Designing a small binder for HisIE

The target is the bacterial histidine biosynthesis bifunctional protein HisIE, or possibly one domain of it.

Target sequence: MTGSNSAADLEEGTALQLDFTKVAKAAEQSPDVIPVAVQDADSKEVILVAYVNEEALQRTIRTRIATFWSTSRRELWIKGETSGNHFEMVEVRVNCEQNSLLYVVRPKGDGICHTKNSQGMARDCYYRRLDLESGILENLNP

Starting binder sequence: GIVWYEIKPGMTPREIANELRSAMFKVSVNFLDLIENLPNGPELEKKAKSKYASHKASVKKGDLAGAEKIKDEFIALYDEVEAAQ

Structure prediction before any mutation:
Amino acid sequence: MTGSNSAADLEEGTALQLDFTKVAKAAEQSPDVIPVAVQDADSKEVILVAYVNEEALQRTIRTRIATFWSTSRRELWIKGETSGNHFEMVEVRVNCEQNSLLYVVRPKGDGICHTKNSQGMARDCYYRRLDLESGILENLNP
Amino acid sequence: GIVWYEIKPGMTPREIANELRSAMFKVSVNFLDLIENLPNGPELEKKAKSKYASHKASVKKGDLAGAEKIKDEFIALYDEVEAAQ
Repeated sequence: MTGSNSAADLEEGTALQLDFTKVAKAAEQSPDVIPVAVQDADSKEVILVAYVNEEALQRTIRTRIATFWSTSRRELWIKGETSGNHFEMVEVRVNCEQNSLLYVVRPKGDGICHTKNSQGMARDCYYRRLDLESGILENLNP
Repeated sequence: GIVWYEIKPGMTPREIANELRSAMFKVSVNFLDLIENLPNGPELEKKAKSKYASHKASVKKGDLAGAEKIKDEFIALYDEVEAAQ
């Protein structure tokens, strides 16, 4: 198969396939966003990195449900709107230059990522570890 | 007590639609929590899903007045169930 890299290969494979052009593309599509890291309040794990514009931030504050801006779809993204797996807001932190945010949340549901492990359970977004010696990805939630 | 949504003068149709989407989801989340352990919870959940689907259809058609009415009906249902507890 010539050049075929399916979504399954990207999401389940062991080869590193980072897209370093992604931020430039996101900025071209949605120039008025800042990045947000999302941390589980209990585990302290960072579970997602996403983007917000002013509208998404204000709706997060008002509803206490984490709400983002989809740079690829150029629309509001209310986390859990379809799946029910929403993030209840605990805290918002701002970095020193005020150009990024930390959302501290309690996830309400089965997980974050659309991929599922062998037991059919939804994964958190950072389910693969880059082995720093080999450069190969290890799935921590197969 | 809960402030579900706020429509301000000067909002564009897109901003109004997003406000209604956000409000409907917040009502839905709180309603499911409210009914979680009620004997008639499954019946109430069916009502909630029906209202949510109707609201989504109204927003998709651009019928924002209809969407707001459905949201108000859902909030009224929430209040009725809460008061009965």

All structures and binding effects here are computed, so however plausible they seem, they are predictions and have not been measured.

1. Q: What does Lys26→Ala do in the binder's first helix? A: The mutation is predicted to be advantageous. Lysine rests against the target's Thr63, and alanine keeps that contact, which suggests that a methyl group is enough here and a long, charged chain is unnecessary. This design becomes the parent sequence, the best so far, on which the next design is built and against which it is judged.

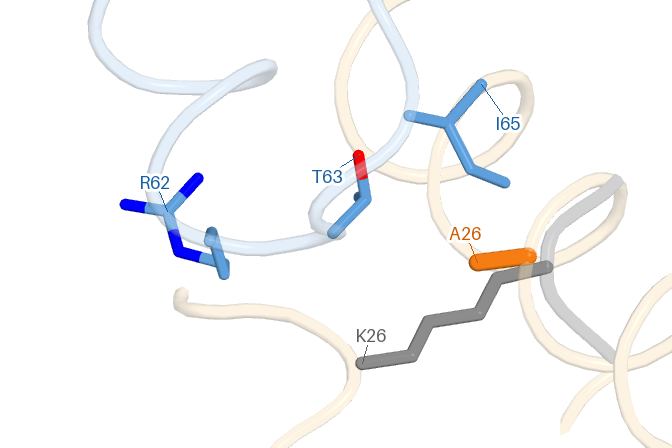
Lys26→Ala beside the target's Arg62, Thr63 and Ile65, with the old side chain gray, the new one orange and target residues blue. In every panel, a dashed line is a polar contact in that particular model; the text goes by what most predictions agree on, which may be fewer bonds.

2. Q: How does Ser22→His, one turn earlier in that helix, fare? A: It ranks far lower. Serine lies against the target's Arg59, whereas with histidine the binder cannot be placed reliably on the target. The ring is probably too bulky for the space, and Ser22 stays.

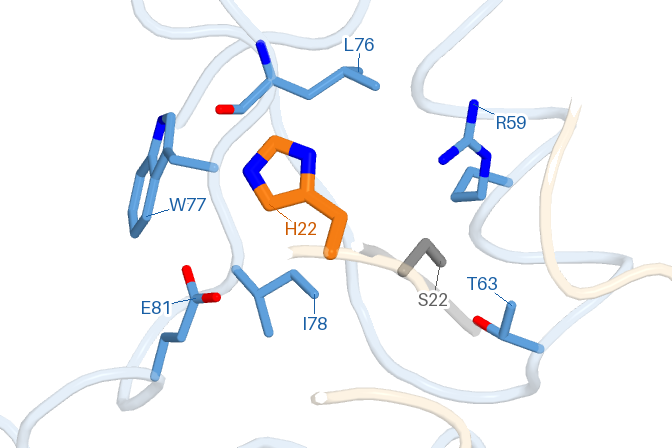
Ser22→His near the target's Arg59, Thr63 and Ile78.

3. Q: What follows from Glu19→Leu, also in the first helix? A: This design ranks higher. Glutamate forms salt bridges with the target's Arg59 and Arg62; leucine gives them up but still leans on Arg59. Elsewhere, the binder's Ser22 gains a hydrogen bond to Arg59, Trp4 gains a backbone hydrogen bond to it, and Asn18 settles against the target's Glu55. Exposed salt bridges are often worth little, and a nonpolar neighbor may position the arginine better. Leu19 is carried forward.

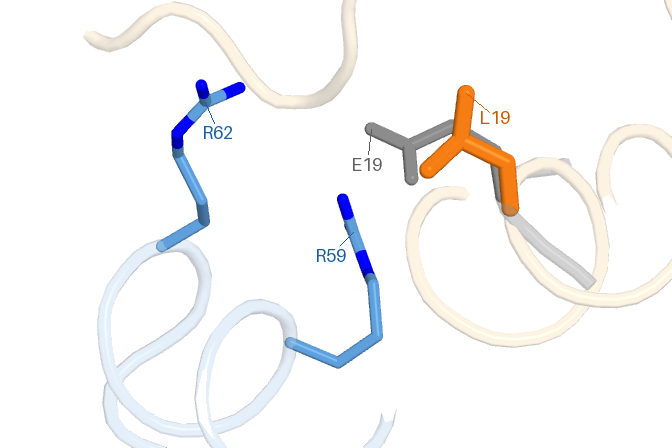
Glu19→Leu with the target's Arg59 and Arg62.

4. Q: What is the effect of Arg21→Phe in the same helix? A: It is predicted to be severely damaging. Arginine donates a hydrogen bond to the backbone of the target's Leu76, lies along Ile78 and forms a salt bridge with Glu81. Phenylalanine can supply neither polar interaction, which may be why the modelled complex becomes uncertain. The parent sequence keeps Arg21.

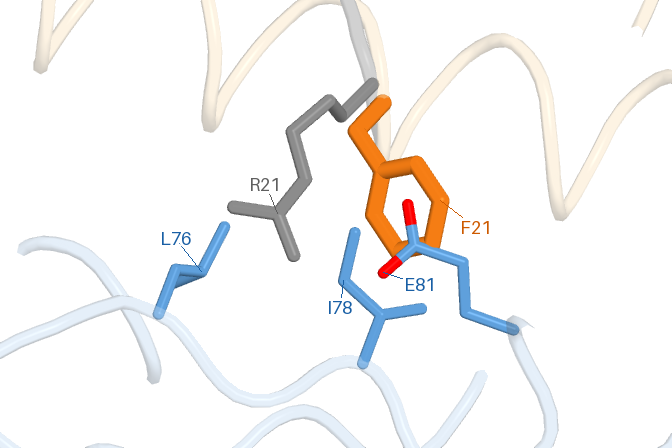
Arg21→Phe, overlaid on the parent's pose, by the target's Leu76, Ile78 and Glu81.

5. Q: How does Phe25→Tyr, which adds a hydroxyl in the first helix, compare? A: It ranks lower and is not kept. Both rings nestle among the target's Ile65, Ile78, Gly80, Glu81 and His86, and tyrosine adds a hydrogen bond to the Gly80 backbone. That bond may not repay the cost of stripping water from the hydroxyl in a partly nonpolar site.

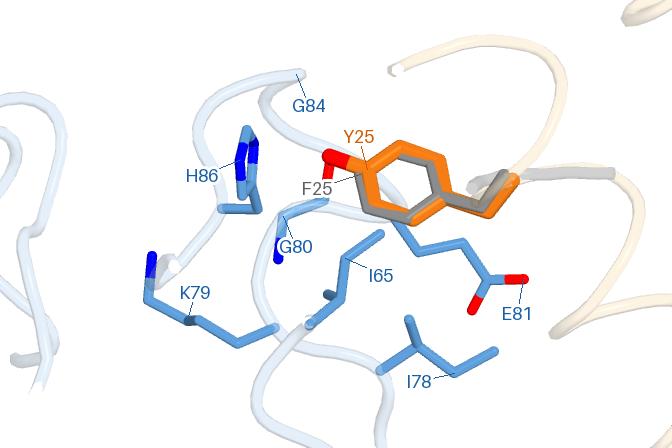
Phe25→Tyr among the target's Ile65, Ile78, Gly80, Glu81 and His86.

6. Q: What happens with Arg21→Met, back at the binder's position 21? A: The design ranks far lower, leaving Arg21 in place. No dependable binding arrangement emerges. Methionine is long and flexible like arginine, but cannot replace its bonds to the target's Leu76 backbone and Glu81. Together with the phenylalanine result, this suggests that the charged, hydrogen-bonding tip matters.

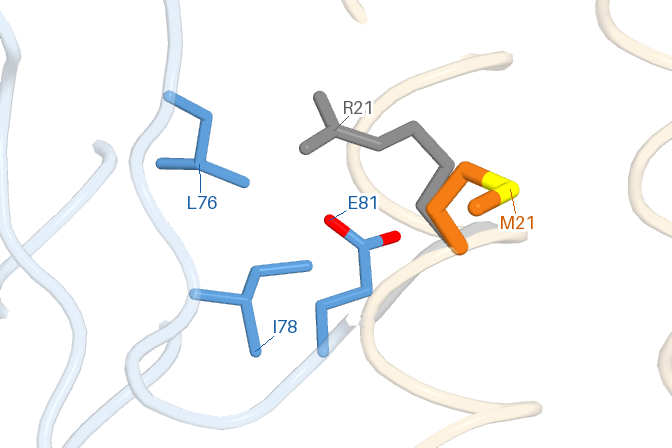
Arg21→Met, overlaid on the parent's pose, by the target's Leu76, Ile78 and Glu81.

7. Q: What does Ser22→Trp bring to the first helix? A: The prediction is heavy damage, so serine remains. In the parent sequence it both touches and hydrogen-bonds to the target's Arg59, while the tryptophan design has no trustworthy placement. As with histidine, a likely cause is a ring crowding a spot suited to something small.

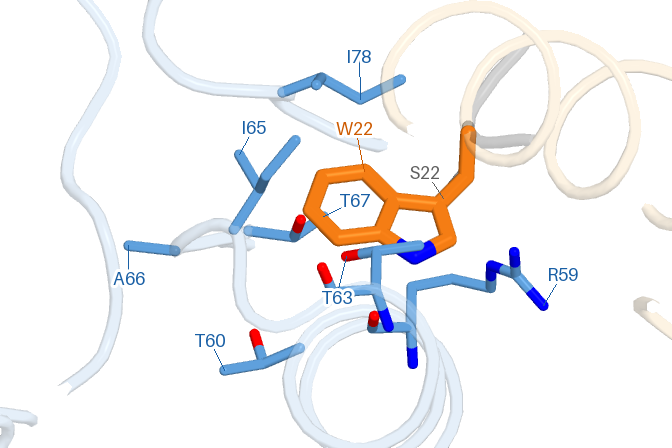
Ser22→Trp, overlaid on the parent's pose, near the target's Arg59, Thr63, Ile65 and Ile78.

8. Q: How does Lys71→Leu, in the binder's third helix, turn out? A: It is predicted to be advantageous and joins the parent sequence. Neither residue makes lasting contact with the target, and the backbone hydrogen bond from the binder's Trp4 to the target's Arg59 is lost. The contacts do not explain the gain, though leucine might steady the binder's own fold.

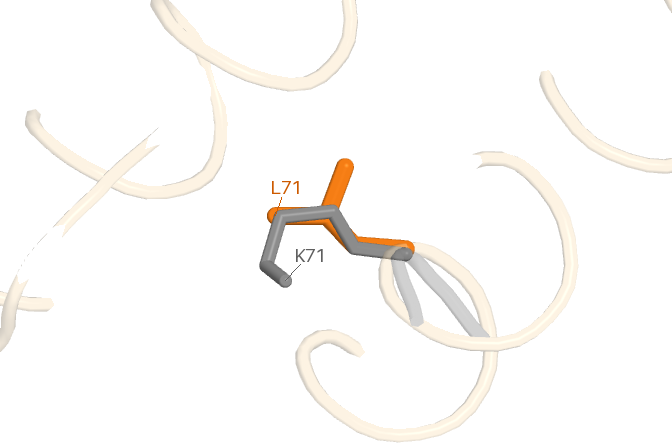
Lys71→Leu, with no target residue close enough to draw.

9. Q: What comes of Asn18→Asp in the first helix? A: This design ranks higher. Asparagine hydrogen-bonds to the target's Glu55 and touches Glu55 and Leu76. Aspartate instead sits against Glu75 and Leu76 and hydrogen-bonds to the Leu76 backbone. The binder's Trp4 regains its bond to Arg59, and its Arg14 now meets the target's Trp69. There is an apparent cost, since Asp18 lies near the like-charged Glu55 and Glu75, and the binder's Glu15 is now near Glu55 too. The new contacts seem to outweigh the repulsion, and Asp18 is carried forward.

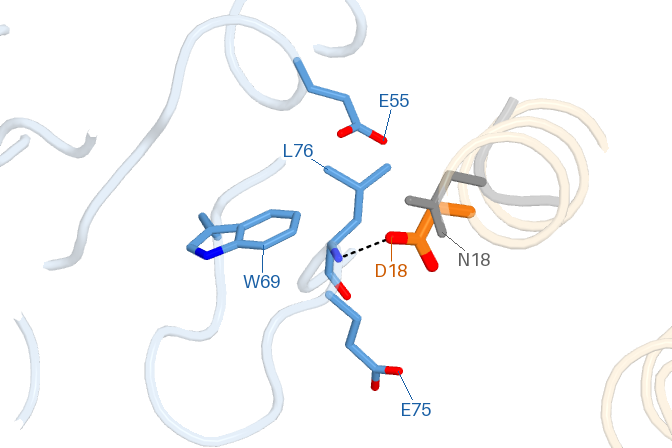
Asn18→Asp with the target's Glu55, Trp69, Glu75 and Leu76.

10. Q: How does Phe25→Tyr fare now that the binder carries Leu71 and Asp18? A: It ranks far lower, a steeper drop than before. Phenylalanine still occupies the site around the target's Ile65, Ile78 and His86, but this time the tyrosine design cannot be docked with any certainty. The hydroxyl appears unwelcome in both backgrounds, and Phe25 stays.

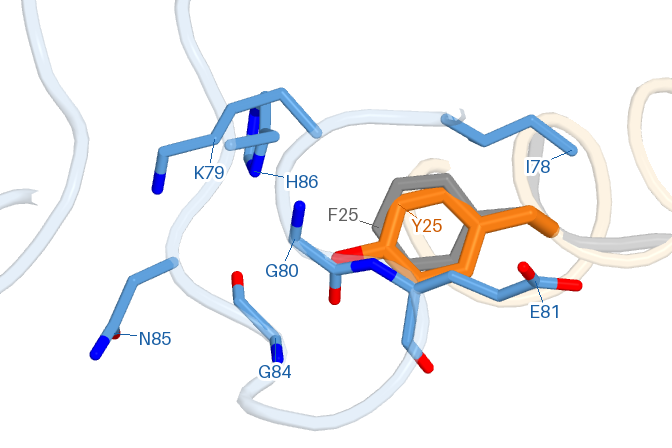
Phe25→Tyr, overlaid on the parent's pose, near the target's Ile78, Gly80, Glu81 and His86.

11. Q: What does reversing a charge in the first helix with Glu15→Lys do? A: The mutation is predicted to be damaging and is dropped. Glutamate sits close to the target's negative Glu55, and lysine touches that residue without forming a salt bridge. Removing the repulsion might be expected to help, so the contacts leave this result unexplained.

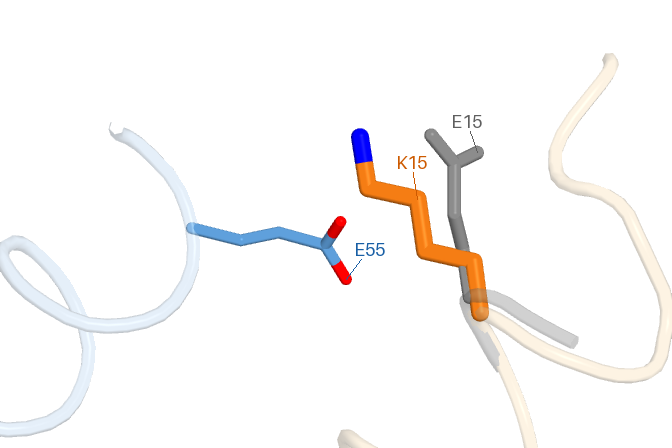
Glu15→Lys beside the target's Glu55.

12. Q: What about Ile2→Pro, in the loop at the binder's start? A: It ranks far lower and is set aside. Isoleucine has no persistent target contact, yet with proline the binding geometry is unresolved. Proline restricts the backbone and might disturb nearby Trp4, but the contacts give no direct explanation.

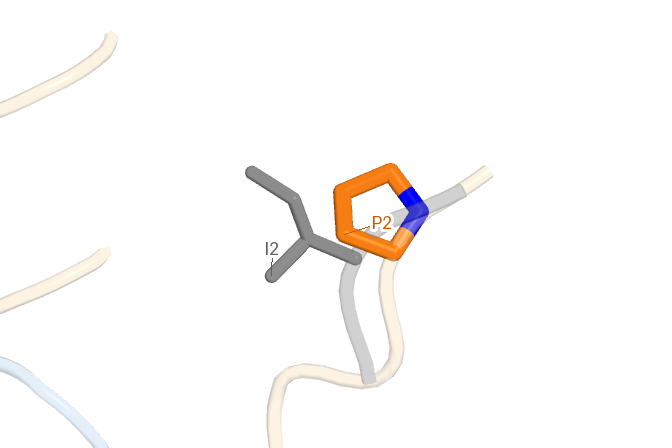
Ile2→Pro, overlaid on the parent's pose, with no target residue in range.

13. Q: How does Pro9→Glu, in the loop before the first helix, affect the design? A: Severe damage is predicted, and Pro9 is retained. Proline does not steadily touch the target, so no direct contact accounts for the doubtful complex obtained with glutamate. The rigid ring may help shape the loop leading into the helix.

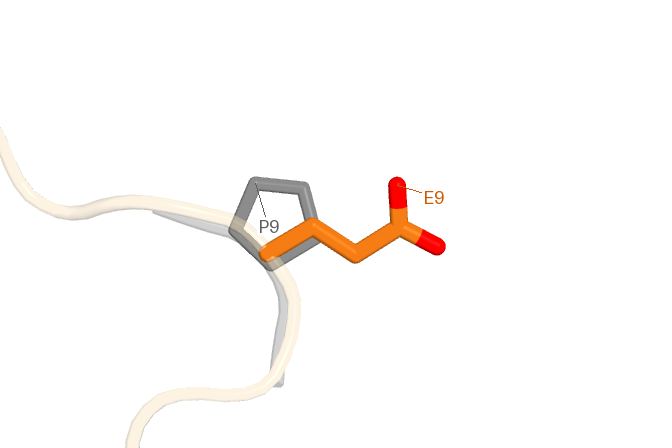
Pro9→Glu, overlaid on the parent's pose, with no target residue nearby.

14. Q: What results from Phe74→Leu in the binder's third helix? A: The design ranks far lower, so Phe74 stays. Neither side chain holds a contact with the target, which points to an indirect effect. Perhaps the smaller leucine leaves a gap in the binder's core.

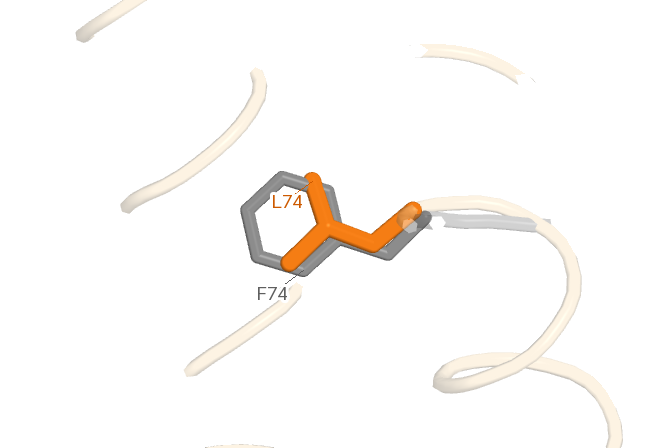
Phe74→Leu, with the old binder overlaid on the new pose and no target residue close enough to draw.

15. Q: How does the same exchange in the first helix, Phe25→Leu, compare? A: It is predicted to be strongly damaging and is not adopted. The ring's contacts with the target's Ile65, Ile78, Gly80, Glu81 and His86 give way to an uncertain placement of the binder. Leucine probably underfills the site; considered alongside tyrosine, it suggests a need for a broad ring without a polar tip.

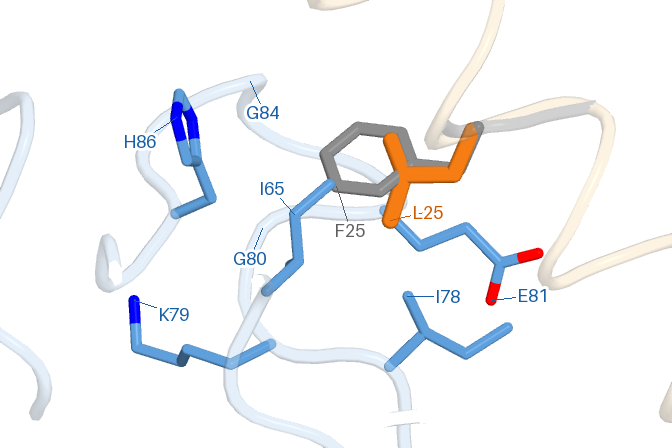
Phe25→Leu, overlaid on the parent's pose, among the target's Ile65, Ile78, Gly80 and His86.

16. Q: What does the isomer swap Leu19→Ile do in the first helix? A: It ranks lower, and Leu19 remains. Leucine rests against the target's Arg59, whereas isoleucine only grazes Arg59 and Glu55. Branching closer to the backbone probably gives a poorer fit against the arginine.

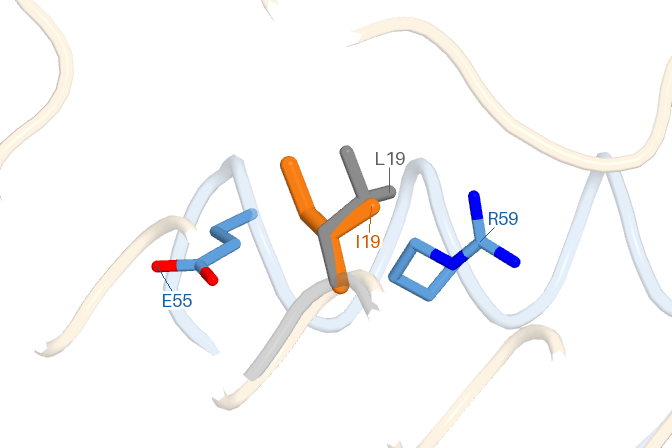
Leu19→Ile with the target's Glu55 and Arg59.

The best design overall is the ninth, combining Lys26→Ala, Glu19→Leu, Lys71→Leu and Asn18→Asp. It ranks far higher than the starting binder, and its interface is predicted with confidence.

Final binder sequence: GIVWYEIKPGMTPREIADLLRSAMFAVSVNFLDLIENLPNGPELEKKAKSKYASHKASVKKGDLAGAEKILDEFIALYDEVEAAQ

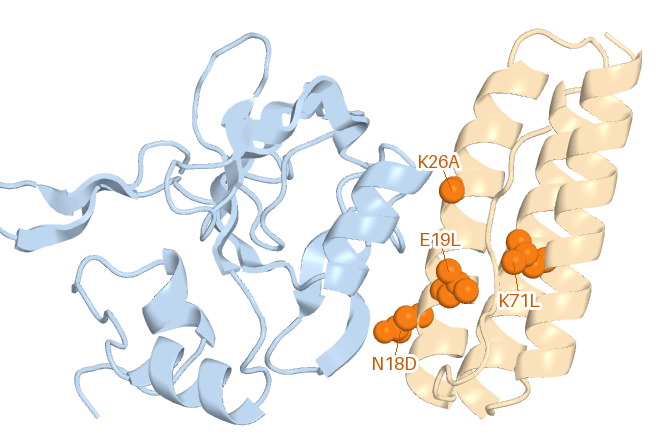
The final complex, with the target pale blue, the binder pale orange and side chains that differ from the start as orange spheres.

For this target, the predictions favor an interface carried mainly by the binder's first helix. It needs phenylalanine at 25 for the site around the target's Ile65, Ile78 and His86, and arginine at 21 to reach the Leu76 backbone and Glu81. Leucine at 19 and a small serine at 22 suit the target's Arg59, alanine at 26 suits Thr63, and aspartate at 18 bonds to the Leu76 backbone despite its acidic neighbors.

The final model has further support from positions that were never varied. The binder's Arg14 pairs with the target's Glu55, Val29 touches Ile65 and His86, the backbones of Val3 and Trp4 bond to Arg62 and Arg59 respectively, and Tyr52 bonds to the Glu81 backbone.

Away from the target, the predictions favor Leu71 and keeping Ile2, Pro9 and Phe74. At the interface, they argue against bulky rings at 22, nonpolar replacements at 21, tyrosine or leucine at 25, isoleucine at 19 and lysine at 15.